Client: The target is a LacI family transcriptional regulator from Burkholderiales.

Target sequence: MSEMFNPPHPGETLREDVLPSLGLQVGEVADQLGVSRVTFSRVLNGRAGISPEMALRLEKWLGEERGGSAAAWLAQQAAYDLWQARKASKGRIARVKRLKTAVNGEGLALTM

Starting binder sequence: NEDDDDEDDPNETPEERAARKLLKKAHRAVTKALKALRKRKKKVKKLADAGSKAGQKELAYLLRMIARYTRLDNAILNMLNQ

Folding the sequences together gives this model.
Amino acid sequence: MSEMFNPPHPGETLREDVLPSLGLQVGEVADQLGVSRVTFSRVLNGRAGISPEMALRLEKWLGEERGGSAAAWLAQQAAYDLWQARKASKGRIARVKRLKTAVNGEGLALTM
Amino acid sequence: NEDDDDEDDPNETPEERAARKLLKKAHRAVTKALKALRKRKKKVKKLADAGSKAGQKELAYLLRMIARYTRLDNAILNMLNQ
Repeated sequence: MSEMFNPPHPGETLREDVLPSLGLQVGEVADQLGVSRVTFSRVLNGRAGISPEMALRLEKWLGEERGGSAAAWLAQQAAYDLWQARKASKGRIARVKRLKTAVNGEGLALTM
Repeated sequence: NEDDDDEDDPNETPEERAARKLLKKAHRAVTKALKALRKRKKKVKKLADAGSKAGQKELAYLLRMIARYTRLDNAILNMLNQ
């Protein structure tokens, strides 16, 4: 139930939808993307995120018309990372103090 | 004025506001991708309906991607409503 509302790792899209629909093996796709099989496999199994370079490779490979825009990959990765970070570090982030500015009080940042 | 902001604030912290902006950007990117996919689907469906085997394979791919991105967008929208 909660997994329906969590943004999935972008690698799941590649592993469960893209590769099976194209009938390609992991090694074939890695070759076409110009990356090692290990590098690509880590993305597919969610052990690595989609880097900006990988997002550009996927965009060139798939084309925007087939759902492969780099912006879409990076936005999905950012949403996934934010969700995971908020759950994992909720208490630690609550301790961060708001930056004081010259507008609200004499600037802590200005005197540094 | 600042009391009004506090009373009108639906418990949204600055951290939540920053997360909303990020999620809205993600939503726009996914929506744009869905628009591109649906446009491509219209073209490919005509070929598939005419019997093209390559068209039929690509149509299946496009339908899966549309479903996947729709699920992702629903997740993003649900995060925005929390």

Consultant: Every structure and binding effect discussed here is computed, not measured.

Client: In what direction, if any, would Q56K+N78H move predicted binding?

Consultant: Upward, so this design becomes the incumbent. Both mutations lie in binder helix 2. Position 56 has no steady target contact before or after, and H78 rests against target F5 as N78 does. Binder Y61 also picks up target L62, and binder M79 reaches target A79. A histidine ring may suit the phenylalanine better, but neither mutation can be credited alone.

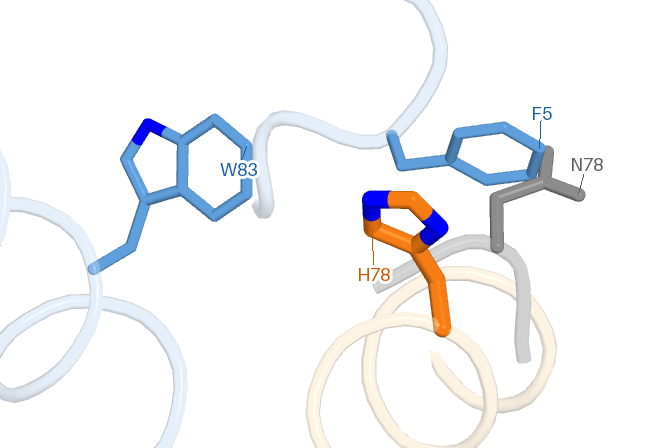
N78H near target F5 and W83, with the old side chain gray, the new one orange and target residues blue. Throughout, dashed lines are the polar contacts of just the one model drawn; the description keeps to bonds found in a majority of the models.

Client: Describe the change in predicted affinity from E12A+L37A.

Consultant: It falls sharply, with no reliable bound arrangement. In the incumbent, the backbone of binder loop residue E12 hydrogen-bonds to target R98, and L37 in helix 1 lies against target R66 and G67. Alanine keeps the backbone but lacks leucine's reach, so I suspect position 37, though the pair cannot prove it.

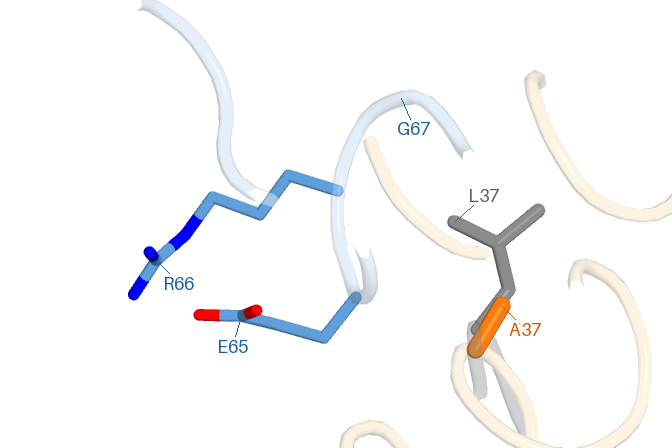
L37A beside target E65, R66 and G67.

Client: Is the Y69F design predicted to bind more strongly?

Consultant: No, much more weakly. Y69, in binder helix 2, hydrogen-bonds to target Q76 and the backbone of G67. Phenylalanine still touches target G67 and A72 but loses those bonds and its packing against Q76. Only the hydroxyl is removed, which suggests that this group anchors the ring.

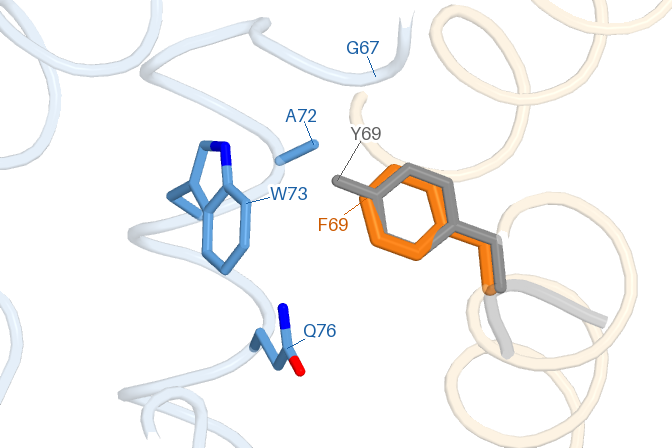
Y69F among target G67, A72, W73 and Q76.

Client: Tell me whether A19V leaves modelled binding better or worse than the incumbent's.

Consultant: Worse. Either residue at this helix 1 position touches target L82, so valine gains no partner, and the bond from binder E12 to target R98 disappears. Valine branches close to the backbone and may sit awkwardly in the helix.

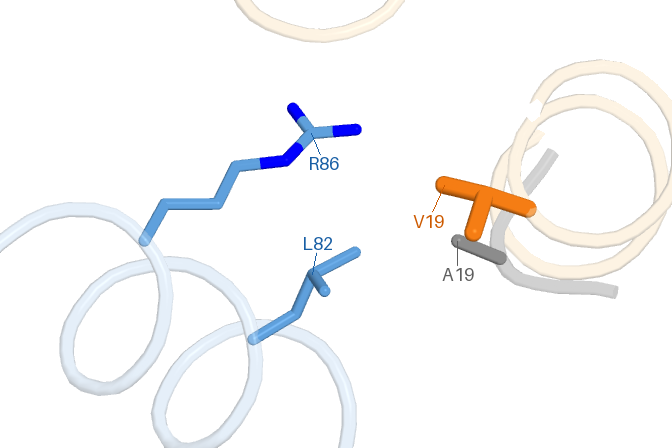
A19V near target L82 and R86.

Client: Which way, if any, would L37K+R64K shift predicted binding?

Consultant: Steeply downward, leaving no dependable pose. Binder R64, in helix 2, normally forms a salt bridge with target D17 and a hydrogen bond to the backbone of E16. Lysine keeps that charge, whereas at binder position 37 it introduces a positive charge beside target R66. Repulsion there is plausible, but either mutation could contribute.

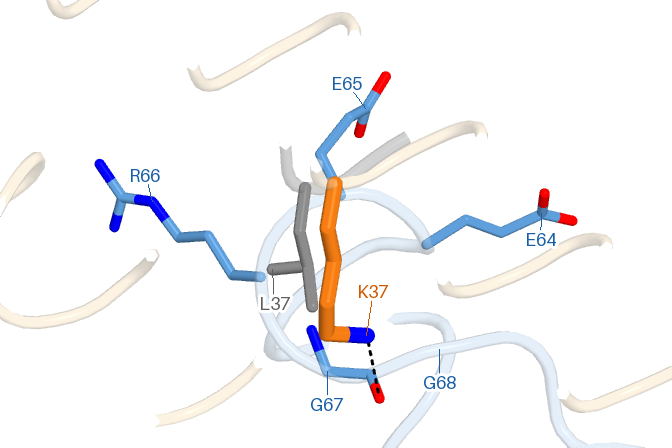
L37K alongside target residues E64 through G68.

Client: What happens to predicted affinity with R68L?

Consultant: It drops a long way. From binder helix 2, R68 forms salt bridges with target E12 and D17 and lies against T13. Leucine merely touches D17, and binder Y69 loses its bond to target Q76. This acidic patch appears to want a long, positive side chain.

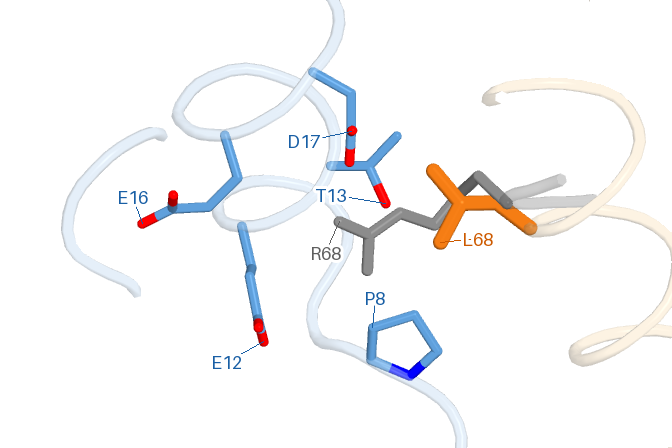
R68L facing target E12, T13, E16 and D17.

Client: Is the V30M design expected to bind more strongly?

Consultant: Yes, far more strongly, and it becomes the incumbent. V30 in binder helix 1 only grazes target A75, while methionine reaches lightly toward A72, A75 and Q76. Binder K57 gains a hydrogen bond to the backbone of target L22, and binder I76 meets target A79, although some contacts elsewhere lapse. The flexible side chain may fill a gap, but such light contacts don't fully explain so large a gain.

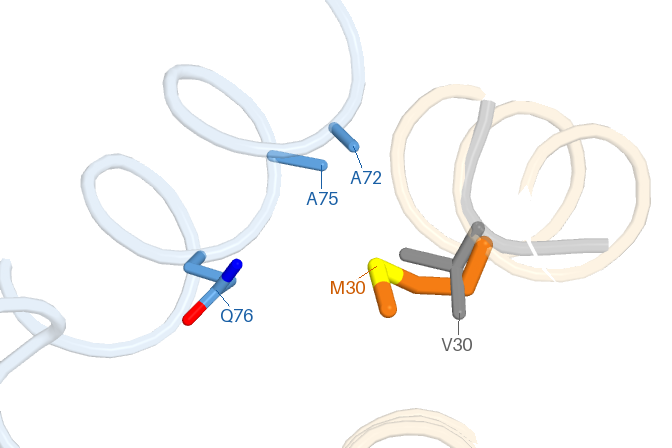
V30M near target A72, A75 and Q76.

Client: Does A19L+L37K leave predicted binding better or worse?

Consultant: Far worse, and the model finds no convincing complex. The mutations disturb binder contacts with target L82 and with the R66–G67 loop, respectively. L37K now appears in both collapsed designs that introduce lysine here, which casts suspicion on it without clearing A19L.

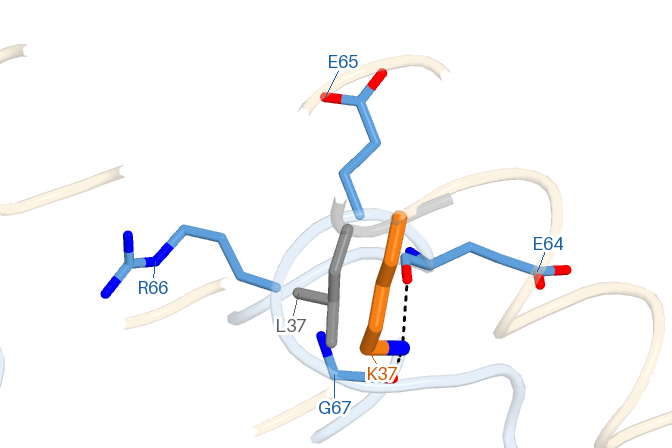
L37K next to target E64, E65, R66 and G67.

Client: In what direction, if any, would L37M move computed binding?

Consultant: It stays about where it is, so the incumbent remains. Methionine covers target R66 and G67 as leucine does. Binder M30 settles against target A75 and Q76, while binder K57 lets go of target L22. A similarly sized nonpolar side chain seems an adequate substitute.

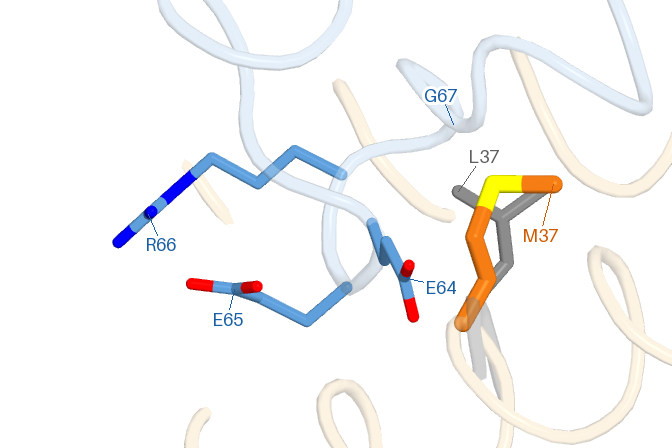
L37M against target E64, E65, R66 and G67.

Client: Describe the effect of R64Q on predicted affinity.

Consultant: It holds roughly steady, and the incumbent stays. The binder trades its salt bridge with target D17 and its bond to the E16 backbone for a hydrogen bond to D17. A neutral polar partner apparently suffices at position 64.

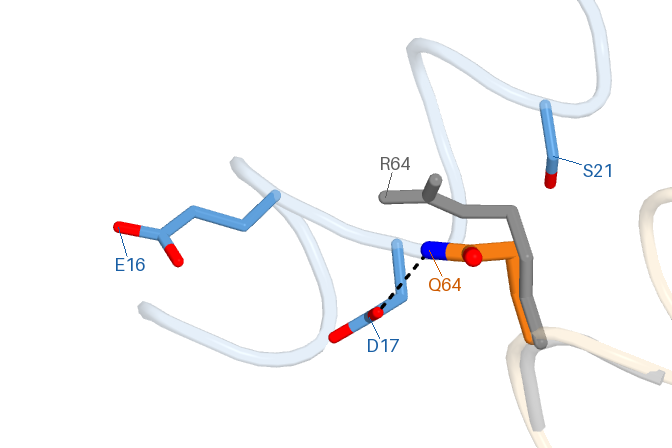
R64Q near target E16, D17 and S21.

Client: Is the A19E design predicted to bind more strongly?

Consultant: Yes, and it is the new incumbent. Glutamate keeps the contact with target L82 and extends to R86, forming a salt bridge. The backbone of binder M79 also bonds to R86, while binder E15 loses touch with target I93. Unlike valine, glutamate offers both reach and a complementary charge, which probably explains the gain.

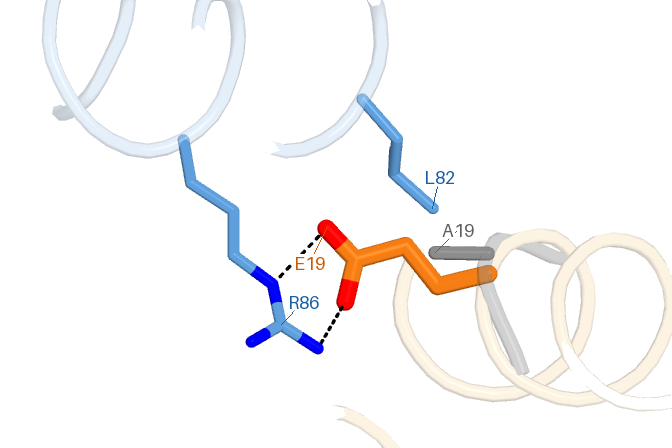
A19E beside target L82 and R86.

Client: Tell me whether Q82N leaves modelled binding better or worse.

Consultant: Neither; it looks about equal, so Q82 stays. This residue at the binder's tail hydrogen-bonds to target R86, which the shorter asparagine only brushes. That bond seems dispensable, or is offset as binder E15 regains target I93 and binder Y69 packs against target Q76.

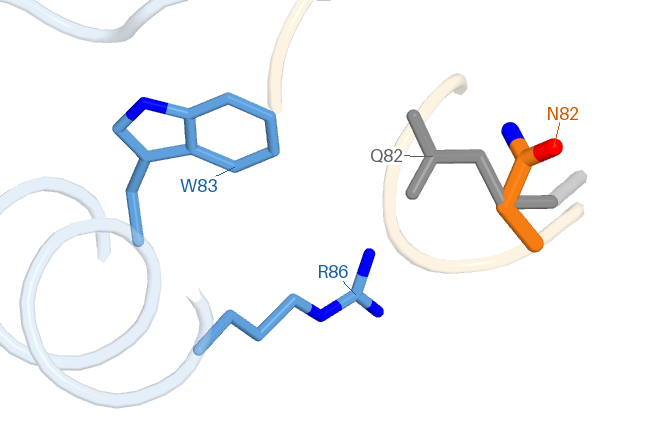
Q82N near target W83 and R86.

Client: Which way, if any, would A36I move predicted binding?

Consultant: Neither way appreciably, so it is not kept. Alanine in binder helix 1 scarcely reaches target E64 and E65, and isoleucine presses against both. However, binder K57 loses its bond to target L22, and nonpolar bulk probably earns little against charged side chains.

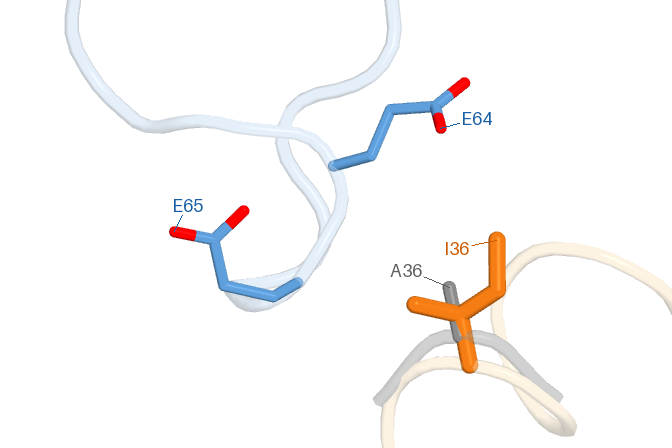
A36I next to target E64 and E65.

Client: How does predicted affinity change with A26V?

Consultant: It falls. Valine in binder helix 1 touches target A75 just as alanine does, but binder A29, L72 and A75 lose contact with target A71, P8 and P7, respectively. I infer a tight fit, where extra bulk nudges the surfaces apart.

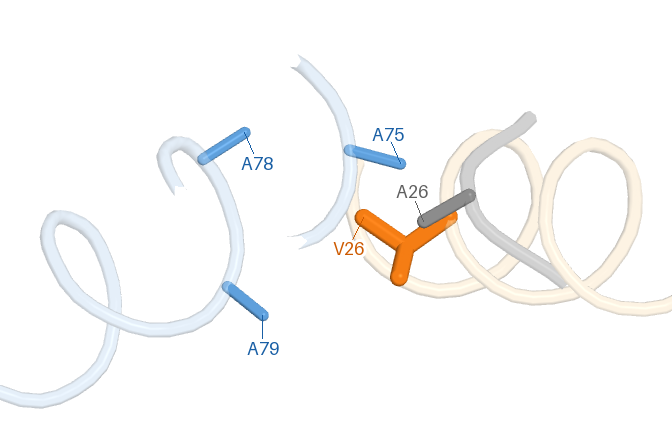
A26V facing target A75, A78 and A79.

Client: Is the A26L+R68E design expected to bind more strongly?

Consultant: No, far more weakly. Binder L26 spreads from target A75 to A78 and A79, while binder A29, M30 and L72 lose contacts. Binder E68 gives up the salt bridges to target E12, E16 and D17 and puts a negative charge near D17. Crowding and repulsion both fit the earlier single mutations at these positions, but their shares are unknown.

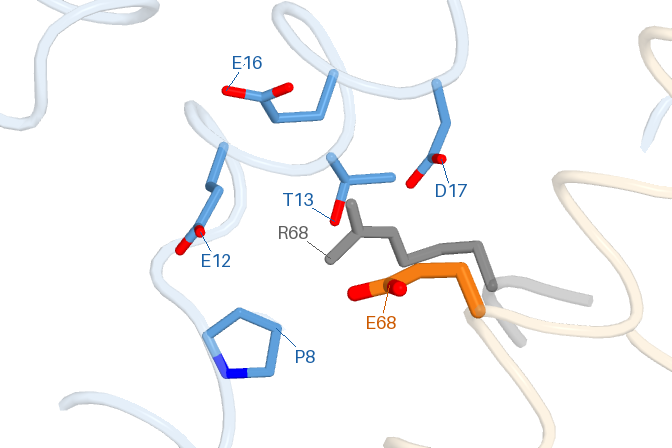
R68E facing target E12, T13, E16 and D17.

Client: Does L23Y leave predicted binding better or worse than the incumbent's?

Consultant: Worse. In binder helix 1, tyrosine keeps leucine's contact with target L82 and adds A79. Yet binder L72, A75 and I76 come away from target P8, P7 and A79, respectively. The larger ring may gain its contact at the expense of helix 2.

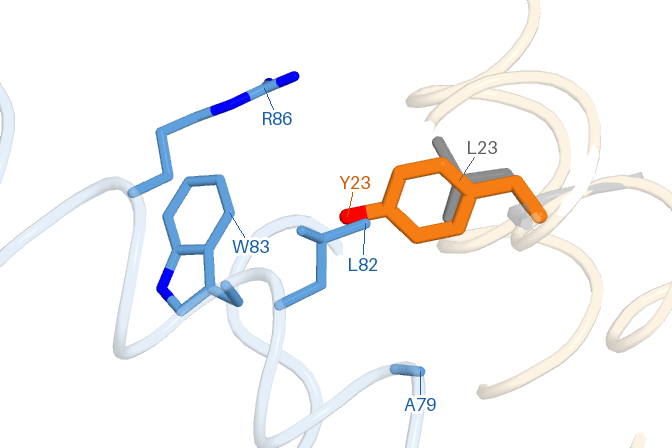
L23Y among target A79, L82, W83 and R86.

Client: In what direction, if any, would L37R move predicted binding?

Consultant: Far downward, with no credible bound pose. This mutation alone replaces the leucine lying against target R66 and G67. Together with the lysine designs and the tolerated methionine, it suggests that this site needs nonpolar packing and rejects positive charge.

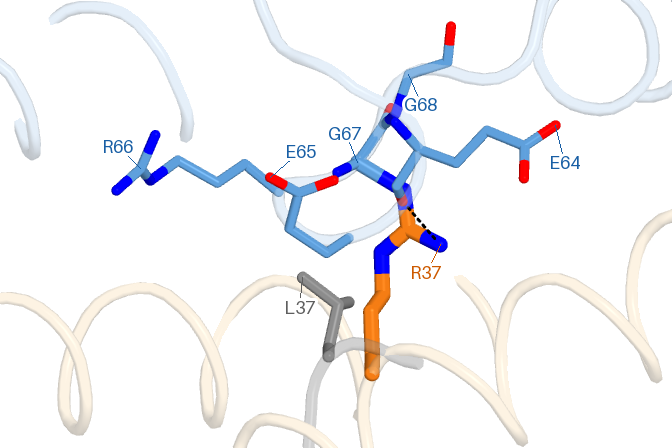
L37R alongside target residues E64 through G68.

Client: Which design is best overall?

Consultant: The one carrying A19E+V30M+Q56K+N78H. It is predicted to bind far better than the starting design, with a confidently modelled interface.

Final binder sequence: NEDDDDEDDPNETPEERAERKLLKKAHRAMTKALKALRKRKKKVKKLADAGSKAGKKELAYLLRMIARYTRLDNAILHMLNQ

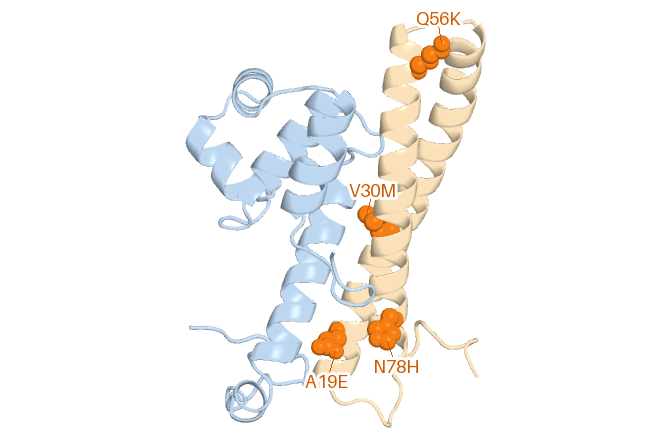
The whole final complex, with the target pale blue, the binder pale orange and side chains that differ from the start as orange spheres.

Client: What does this target want from a binder?

Consultant: In binder helix 2, the predictions favor arginine at 68, facing target E12, E16 and D17, and tyrosine at 69, bonding to target G67 and Q76. Position 64 accepts arginine or glutamine. Binder Y61, M65, L72 and M79 provide further packing, though no mutation tests them, and K56 and H78 are supported only as a pair.

In helix 1, they favor glutamate at 19 for target R86, methionine at 30 near target A72, and leucine or methionine at 37 against the target's R66–G67 loop. Position 23 prefers leucine to tyrosine, and 26 does best as alanine.

The changes to avoid are positive charge at binder position 37, loss of the charge at 68 or the hydroxyl at 69, valine at 19, and added bulk at 23 or 26. Extra contact alone, as at position 36, need not improve predicted binding.